Student: The target is a phage tail assembly protein from Actinomycetes.

Target sequence: MPEKTPQDRKAKDGGHRFTVGGKTYTLPAISEDAAAQIPGGYMYDAAMKPDDDMAQLRLAFATLEAAKPSPAALTALKSLPAPQMLEVIGAWMGESSGSSD

Starting antibody Fv: VH: EVKLEESGGGLVQPGGSMKLSCVASRFTYEEYLMNWVRQSPEKGLEWVAQIQKLILFDATHYAESVKGRFTISRDDSKSSVYLQMNNLRAEDTGIYYCTGPKMRNWGQGTLVTVSA VL: DIVMTQAAPSVPVTPGESVSISCRSSKSLLYENGKSDLYWFLQRPGQSPQLLIYRASNRFSGVPDRFSGSGSGTAFTLRISRVEAEDVGVYYCMQSLEPLRTFGAGTKLELK

Co-folded model of the target and the binder:
């Protein structure tokens, strides 16, 4: 797994904001230390089995857990209907992905 | 529901370069993976490249026939995927489609013609 | 590369008939979840391909129930009951077991 400098991440100041019931919450930016806790096999499987929904979900949820969102943000996120919850997680992970080239 | 629209095709000489664009009507988590697929009478449908969001970077894969010559990229703020094509050959001629995960969404295609 | 073979380049059919289109892969497409990563597409004249069946037997949203997929491993069948005029086009199978996806050459459904 490449460990990259901070410029490889997009979310710099406060992570990713989302709204539930008119209230705003924040998923924290994914730090290098948090990314290092994600099992390499989950990343490998997601990359090598791109149409395997379970491989994608395992990576997404492991990433969420590694980022250690506040209990309030996590509870709010989990209260969303599943498609909306996954949309928030996907946008959050997209903001954290490297597009520094 | 998600609509995809390709652009940037046209006529180009062998050895030339061209950049294709694909704009999605919305970019949700379900567009975490995007593909280019091309179609020609001689080879039919041929997967060309994919780009997938991952935590630290975008992972890319390429068909062997285009590796080293084509580069797929994305700009999520513009809901867009691109295909930079260099050192084009006659066998690259075809209609180029962008597609989403499981190829459940297809654009209308953009024609690339590589001819002297 | 996994080679996908559609032995019949075309199949003539009378409206109202049922028809089957075959696809074989050079390698088992069976995945750990017990399903095969085989997809079917229809390309109507002048249109882009559209997804009909995913993972061998699951109809995609909005696809009429007269379309059904079956098979596992290396041999797969798309069945179309009570063919309608709008079903005319080219049917492609595709494997998605590996990132390097490959398609069959297509089978054209033609009305007699």
């Amino acid at each position: 797994m490449p460990e990259k400098t901070p410029q490889d991440r997009k979310a710099k100041d406060g992570g990713h904001r989302f709204t539930v019931g008119g209230k705003t919450y924040t998923l924290p930016a994914i730090s290098e230390d948090a990314a290092a806790q994600i099992p390499g096999g989950y990343m490998y499987d997601a990359a090598m089995k791109p149409d395997d929904d379970m491989a994608q979900l395992r990576l997404a949820f492991a990433t969420l857990e590694a980022a250690k969102p506040s209990p309030a943000a996590l509870t709010a996120l989990k209260s969303l209907p599943a498609p909306q919850m996954l949309e928030v997680i996907g946008a959050w992970m997209g903001e954290s992905s490297g597009s520094s080239d | 529901e998600v609509k995809l629209e390709e652009s940037g095709g046209g006529l180009v000489q062998p050895g030339g370069s061209m950049k294709l664009s694909c704009v999605a009507s919305r970019f949700t988590y379900e567009e975490y993976l995007m593909n280019w697929v091309r179609q020609s009478p001689e080879k039919g449908l041929e997967w060309v490249a994919q780009i997938q969001k991952l935590i630290l970077f975008d992972a890319t894969h390429y068909a062997e026939s285009v590796k080293g010559r084509f580069t797929i990229s994305r700009d999520d703020s513009k809901s867009s995927v691109y295909l930079q094509m260099n050192n084009l050959r006659a066998e690259d001629t075809g209609i180029y489609y962008c597609t989403g995960p499981k190829m459940r969404n297809w654009g209308q295609g953009t024609l690339v013609t590589v001819s002297a | 590369d996994i080679v996908m073979t559609q032995a019949a380049p075309s199949v003539p059919v009378t409206p109202g008939e049922s028809v089957s289109i075959s696809c074989r892969s050079s390698k088992s497409l069976l995945y750990e979840n017990g399903k095969s990563d085989l997809y079917w597409f229809l390309q109507r004249p002048g249109q882009s391909p559209q997804l009909l069946i995913y993972r061998a037997s699951n109809r995609f949203s909005g696809v009429p129930d007269r379309f059904s997929g079956s098979g596992s491993g290396t041999a797969f069948t798309l069945r179309i009951s009570r063919v309608e005029a709008e079903d005319v086009g080219v049917y492609y199978c595709m494997q998605s077991l590996e990132p390097l996806r490959t398609f069959g050459a297509g089978t054209k459904l033609e009305l007699k």

Everything we discuss, structures and outcomes alike, is a computational prediction, with no assay behind it.

Numbering each chain sequentially, what do HC L56K and LC D37N do in the first round?

Tutor: The predicted effect is positive, and both are kept. The starting design has no reliable pose, so old contacts are unknown. Now HC Lys56, in CDR-H2, lies against target Ile30 and hydrogen-bonds to the backbones of target Ile30 and Ser99, which leucine's side chain cannot do. LC Asn37 only grazes target Asp51, though removing a negative charge there may help.

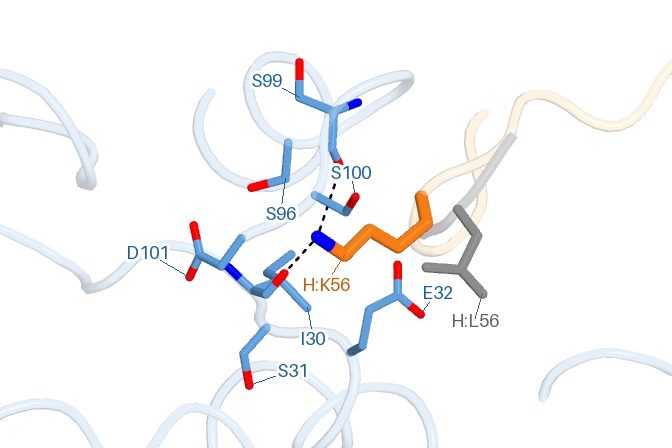
HC L56K near target Ile30 and Ser99, with the old side chain gray, the new one orange and target residues blue. Each close-up shows one of several predicted models, with close polar atoms joined by dashes; some don't hold up in repeat predictions, and the text doesn't count them.

Student: What about HC Y32F, HC K102P and LC Y31D on that new parent sequence?

Tutor: Their predicted effect is negative, leaving no trustworthy pose. In the parent, HC Tyr32 hydrogen-bonds to target Asp53, HC Lys102 forms a salt bridge with that same residue, and LC Tyr31 hydrogen-bonds to target Asp52. Phenylalanine and proline lack those donors, and aspartate probably repels this acidic loop.

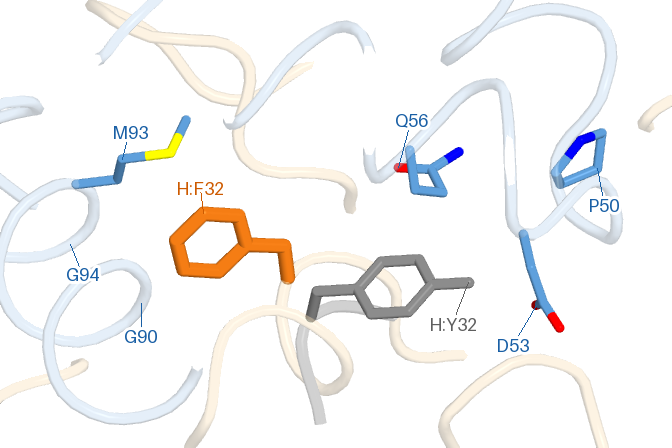
HC Y32F with target Pro50, Asp53 and Gln56.

Student: Next come LC Y39R, S96K and R101H.

Tutor: The predicted effect is strongly negative, again without a dependable pose. LC Tyr39 and Ser96 both hydrogen-bond to target Asp51 in the parent, while LC Arg101 rests on target Pro50. Positive charges might seem suited to an aspartate, but these long side chains may not fit where the hydroxyls sit.

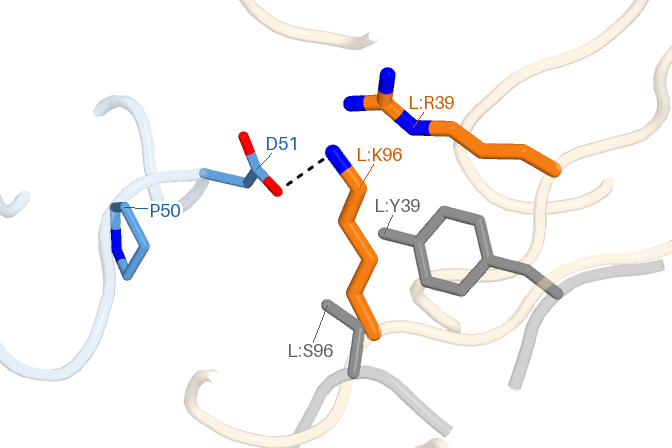
LC S96K and Y39R beside target Pro50 and Asp51.

Student: And HC Y29D, L54V and D58G?

Tutor: These have a large negative predicted effect, and the pose becomes uncertain. HC Tyr29, in CDR-H1, normally covers target Gln56 and Leu86, and HC Leu54 meets target Met43. Shrinking both plausibly sacrifices nonpolar contact. HC Asp58 has only a glancing contact with target Ser97 to lose.

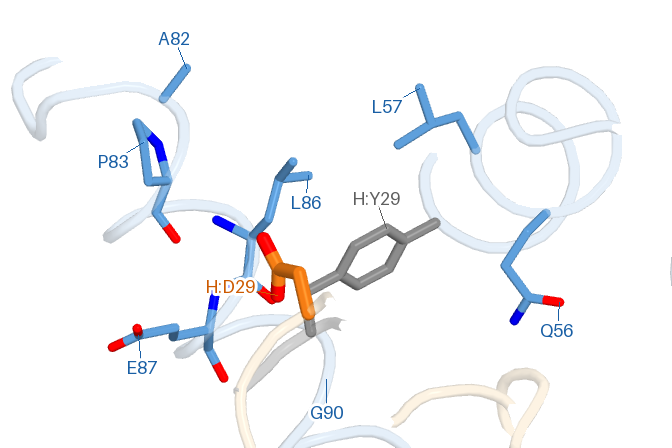
HC Y29D, laid onto the parent's pose, near target Gln56, Leu57 and Leu86.

Student: How do HC Y29W, K53R and F57V fare?

Tutor: They join the parent sequence, with a positive predicted effect. HC Trp29 gives up tyrosine's hydrogen bond to the target Leu57 backbone but spreads across target Gln56, Leu57, Ala60, Leu86 and Gly90. A broad ring seems to suit this helical surface, though the round doesn't isolate it. HC Arg53 stays against target Gly94 without lysine's hydrogen bond to the Gly90 backbone, and HC Val57 remains peripheral. Elsewhere, LC Arg55 gains a salt bridge to target Asp51.

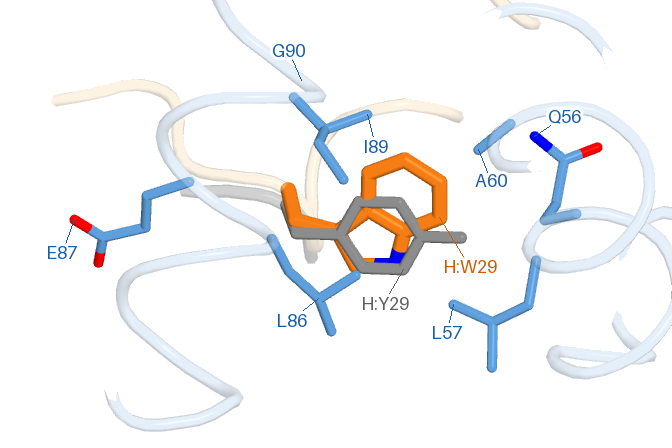
HC Y29W among target Gln56, Leu57, Ala60, Leu86 and Gly90.

Student: What happens with HC L33F and LC Y39H?

Tutor: Here the predicted effect is negative. HC Phe33 sits on target Pro50 just as leucine does, but LC His39 loses tyrosine's hydrogen bond to target Asp51, perhaps because it is too short. LC Arg101 replaces LC Arg55 as a salt-bridge partner of Asp51, and HC Arg26 loses its bridge to target Glu87.

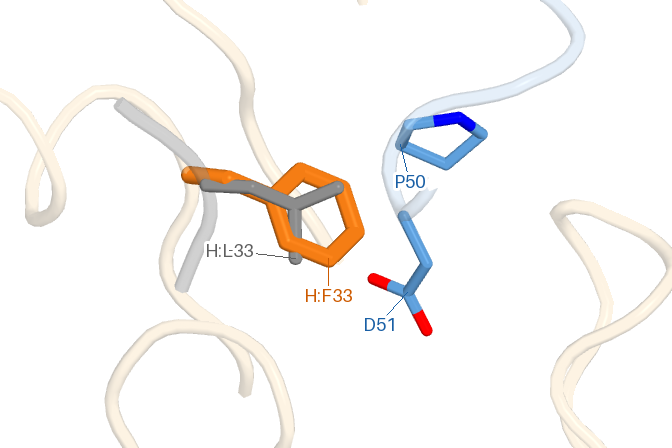
HC L33F beside target Pro50 and Asp51.

Student: Suppose we take HC L33W with HC K102L.

Tutor: That pair's predicted effect is negative. HC Trp33 keeps target Pro50 and reaches Gln56, while HC Leu102, in CDR-H3, trades a salt bridge with target Asp53 for simple contact with Asp51. The added surface probably cannot make up for the lost charge pairing.

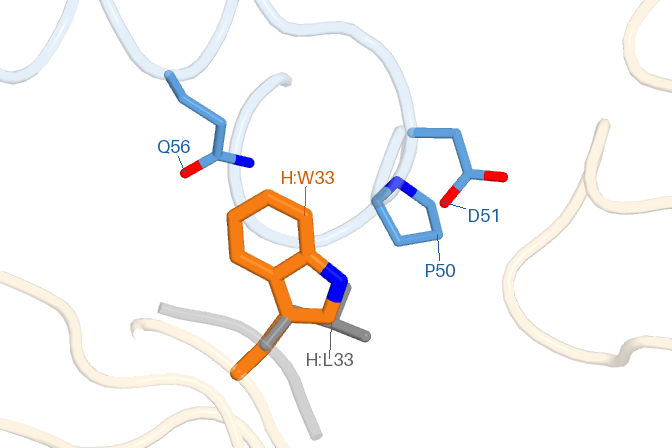
HC L33W with target Pro50, Asp51 and Gln56.

Student: What of HC L54S and LC E32P?

Tutor: A sharply negative effect is predicted. HC Leu54 nestles against target Met43, which the small, polar serine merely brushes. LC Pro32 also gives up glutamate's salt bridge to target Lys49. Either loss could matter, and new hydrogen bonds elsewhere don't appear to compensate.

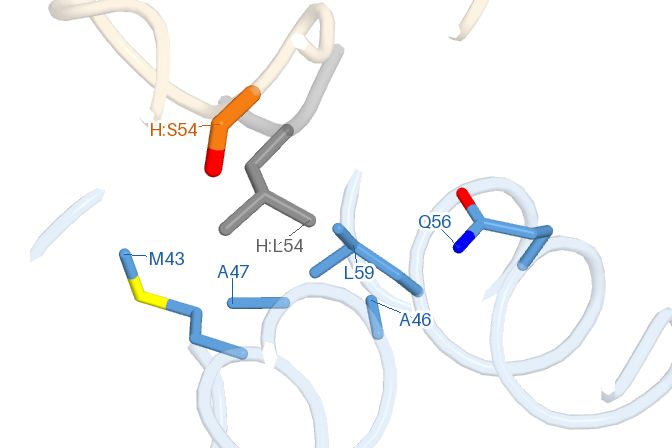
HC L54S near target Met43, Ala46, Ala47 and Leu59.

Student: Then HC W29E with HC L33V?

Tutor: The predicted effect comes out negative. Of the patch that tryptophan covers, HC Glu29 retains only target Leu86, while HC Val33 still meets target Pro50. As with aspartate earlier, an acid seems a poor match for the largely nonpolar surface facing HC position 29.

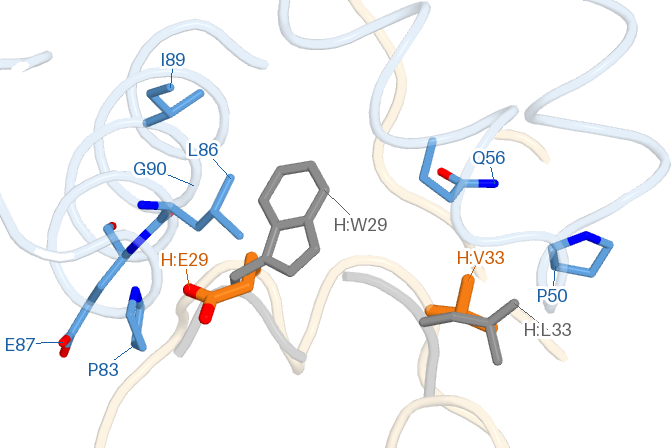
HC W29E and L33V with target Pro50, Gln56, Leu86 and Gly90.

Student: Where do HC I55V and LC S36N lead?

Tutor: To a positive predicted effect, so both carry forward. HC Val55 occupies the same hydrophobic pocket as isoleucine, lined by target Ile38, Met43, Leu59 and Thr63. Neither residue at LC position 36 holds a steady contact. HC Lys102 gains a salt bridge to target Asp51, but the mutated residues' own contacts don't explain the gain.

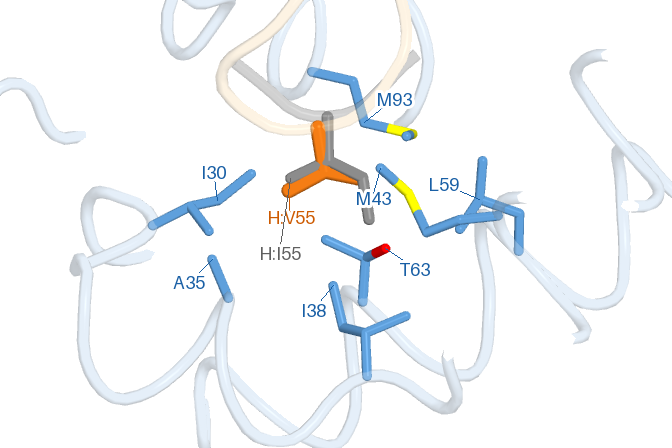
HC I55V among target Ile38, Met43, Leu59 and Thr63.

Student: How about HC E31M and D58I?

Tutor: The parent sequence takes on both, as their predicted effect is positive. HC Ile58 leans on target Ser97, where aspartate has no lasting contact, and HC position 31 stays out of contact either way. HC Phe27 also settles onto target Gly90 and Ala91, and the HC Leu54 backbone hydrogen-bonds to target Ser97. Shedding negative charge may help against this acidic target.

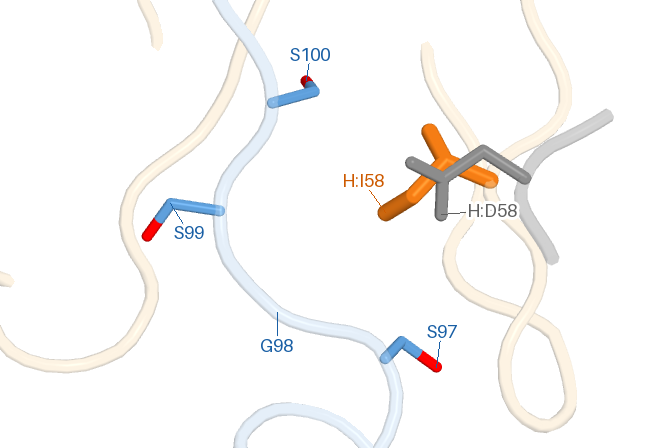
HC D58I alongside target Ser97 to Ser100.

Student: What follows from HC R26Q and LC Y39F?

Tutor: The predicted effect is negative, and large. Neutral HC Gln26 cannot keep arginine's salt bridge to target Glu87. LC Phe39 still touches target Asp51 but lacks the hydroxyl that hydrogen-bonds to it. Both mutations weaken a pairing with an acid, so their shares cannot be separated.

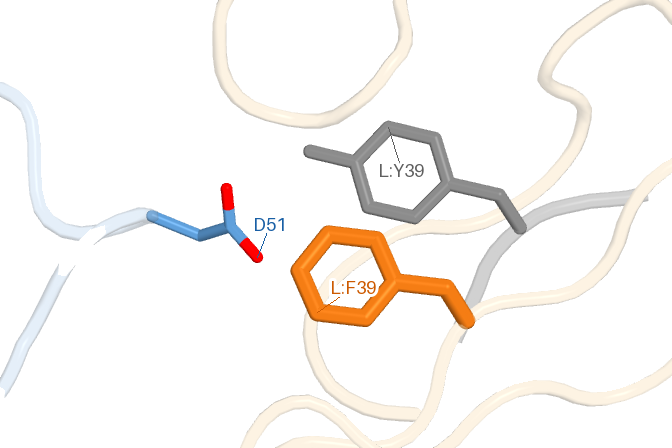
LC Y39F beside target Asp51.

Student: And HC K56Y together with LC Y39L?

Tutor: Their predicted effect is heavily negative. In the parent, HC Lys56 hydrogen-bonds to the target Ile30 backbone and forms a salt bridge with target Glu32. Tyrosine lies along target Ile30, Ser31, Glu32 and Ala35 but makes neither bond. LC Leu39 loses hold of target Asp51, and so does the salt bridge from HC Lys102.

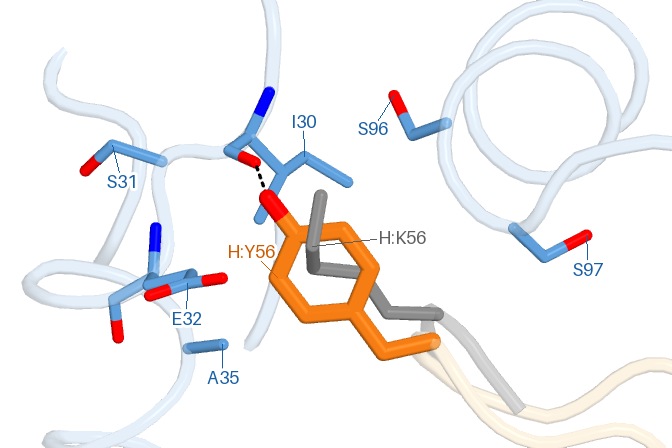
HC K56Y with target Ile30, Ser31, Glu32 and Ala35.

Student: What do HC Q50L and K56W give?

Tutor: A markedly negative predicted effect. HC Trp56 shifts toward target Ala35, Ile38 and Met43, abandoning lysine's polar bonds, and may crowd HC Val55, which loses target Ile38. HC Leu50 forfeits only a faint contact with target Pro50. Along with the tyrosine variant, this suggests that HC position 56 needs charge more than bulk.

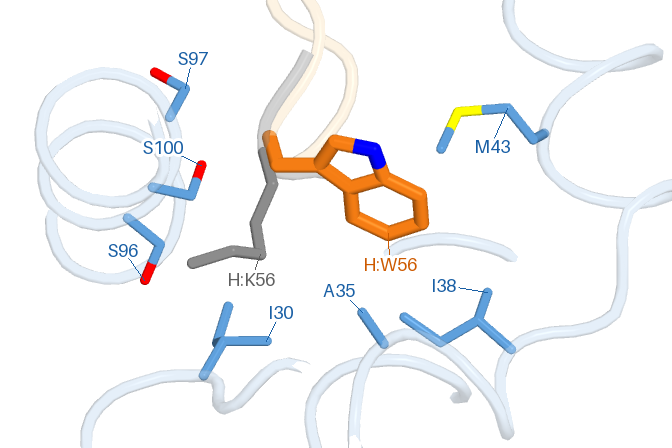
HC K56W near target Ile30, Ala35, Ile38 and Met43.

Student: Consider HC F27N and T28R.

Tutor: For these, the predicted effect is negative. HC Arg28 forms a salt bridge with target Glu87, which threonine only skims, but HC Arg26 loses its own, so the bridge just changes hands. Meanwhile HC Asn27 gives up phenylalanine's contact with target Gly90 and Ala91, small residues that likely leave room for a flat ring.

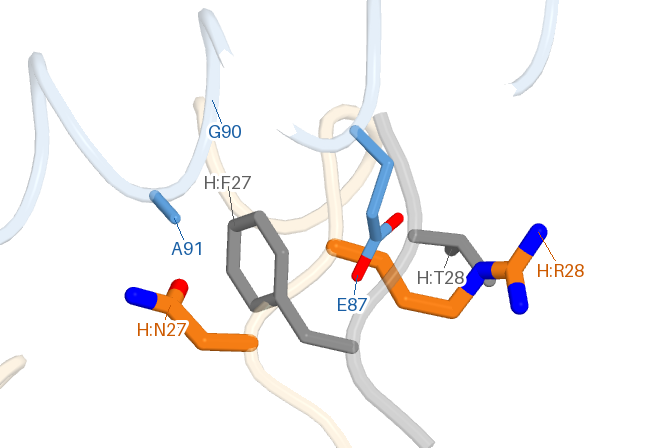
HC F27N and T28R with target Glu87, Gly90 and Ala91.

Student: What about HC I58D and LC E32K?

Tutor: The effect is predicted to be negative. Restoring HC Asp58 swaps contact with target Ser97 for fleeting brushes with Gly98 to Ser100, and the HC Leu54 backbone loses its hydrogen bond to Ser97. LC Lys32 removes glutamate's like-charge encounter with target Asp52, but finds no steady partner.

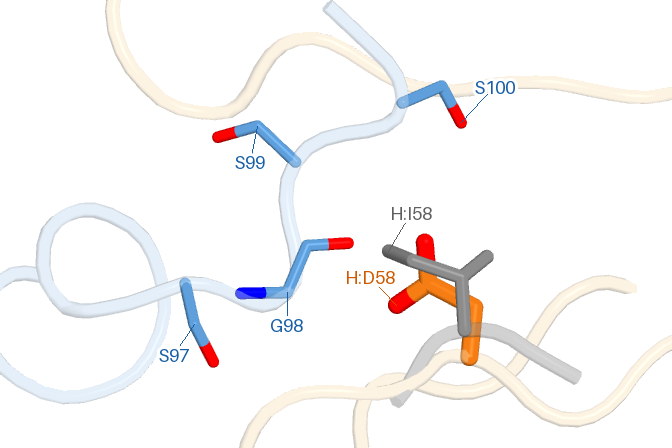
HC I58D alongside target Ser97 to Ser100.

Student: And HC R26S with HC I51L?

Tutor: The predicted effect is strongly negative. HC Ser26 loses the salt bridge to target Glu87, while HC Leu51 drops only a marginal contact with target Ser100. The bridge from HC Lys56 to target Glu32 disappears too. Since the glutamine variant also suffers, the charge of HC Arg26 probably matters.

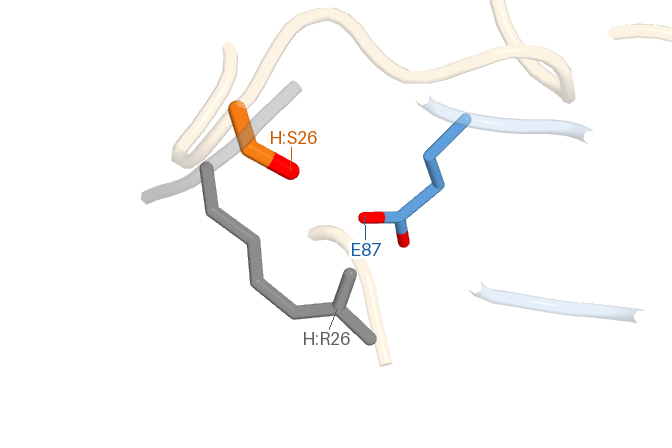
HC R26S beside target Glu87.

Student: Which design is best overall?

Tutor: The parent sequence from round eleven, carrying HC Y29W, E31M, K53R, I55V, L56K, F57V and D58I, plus LC S36N and D37N. It is predicted to be far better than the start, with a confidently modelled interface.

Final sequence: VH: EVKLEESGGGLVQPGGSMKLSCVASRFTWEMYLMNWVRQSPEKGLEWVAQIQRLVKVIATHYAESVKGRFTISRDDSKSSVYLQMNNLRAEDTGIYYCTGPKMRNWGQGTLVTVSA VL: DIVMTQAAPSVPVTPGESVSISCRSSKSLLYENGKNNLYWFLQRPGQSPQLLIYRASNRFSGVPDRFSGSGSGTAFTLRISRVEAEDVGVYYCMQSLEPLRTFGAGTKLELK

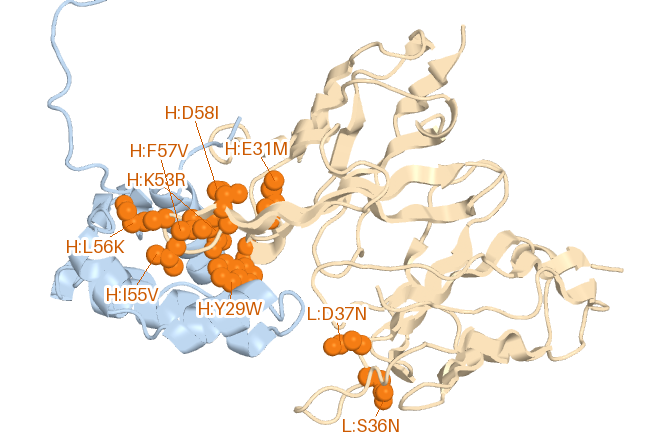
The final complex, with the target pale blue, the binder pale orange and side chains that differ from the start as orange spheres.

Student: So what does this target want from a binder?

Tutor: The predictions favor nonpolar contact on its helices, with positive charges and hydrogen-bond donors at its acids, though mutations always come in groups, so individual roles are inferred.

On the helices, they favor rings at HC Phe27 and Trp29 over the surface around target Gly90, and aliphatic HC Leu54 and Val55 around target Met43. HC Ile58 suits target Ser97, and HC Leu33 is enough for target Pro50.

For the acids, they favor HC Arg26 facing target Glu87, HC Lys56 facing target Glu32, and HC Lys102 and LC Arg55 at target Asp51 and Asp53. The hydroxyls of LC Tyr31, Tyr39 and Ser96 complete the hold on target Asp51 and Asp52.

They disfavor acids at HC position 29, smaller residues at HC position 54, aromatics at HC position 56, neutralizing HC Arg26 or Lys102, and replacing LC Tyr39. Extra contact seldom appears to repay a lost salt bridge or hydrogen bond.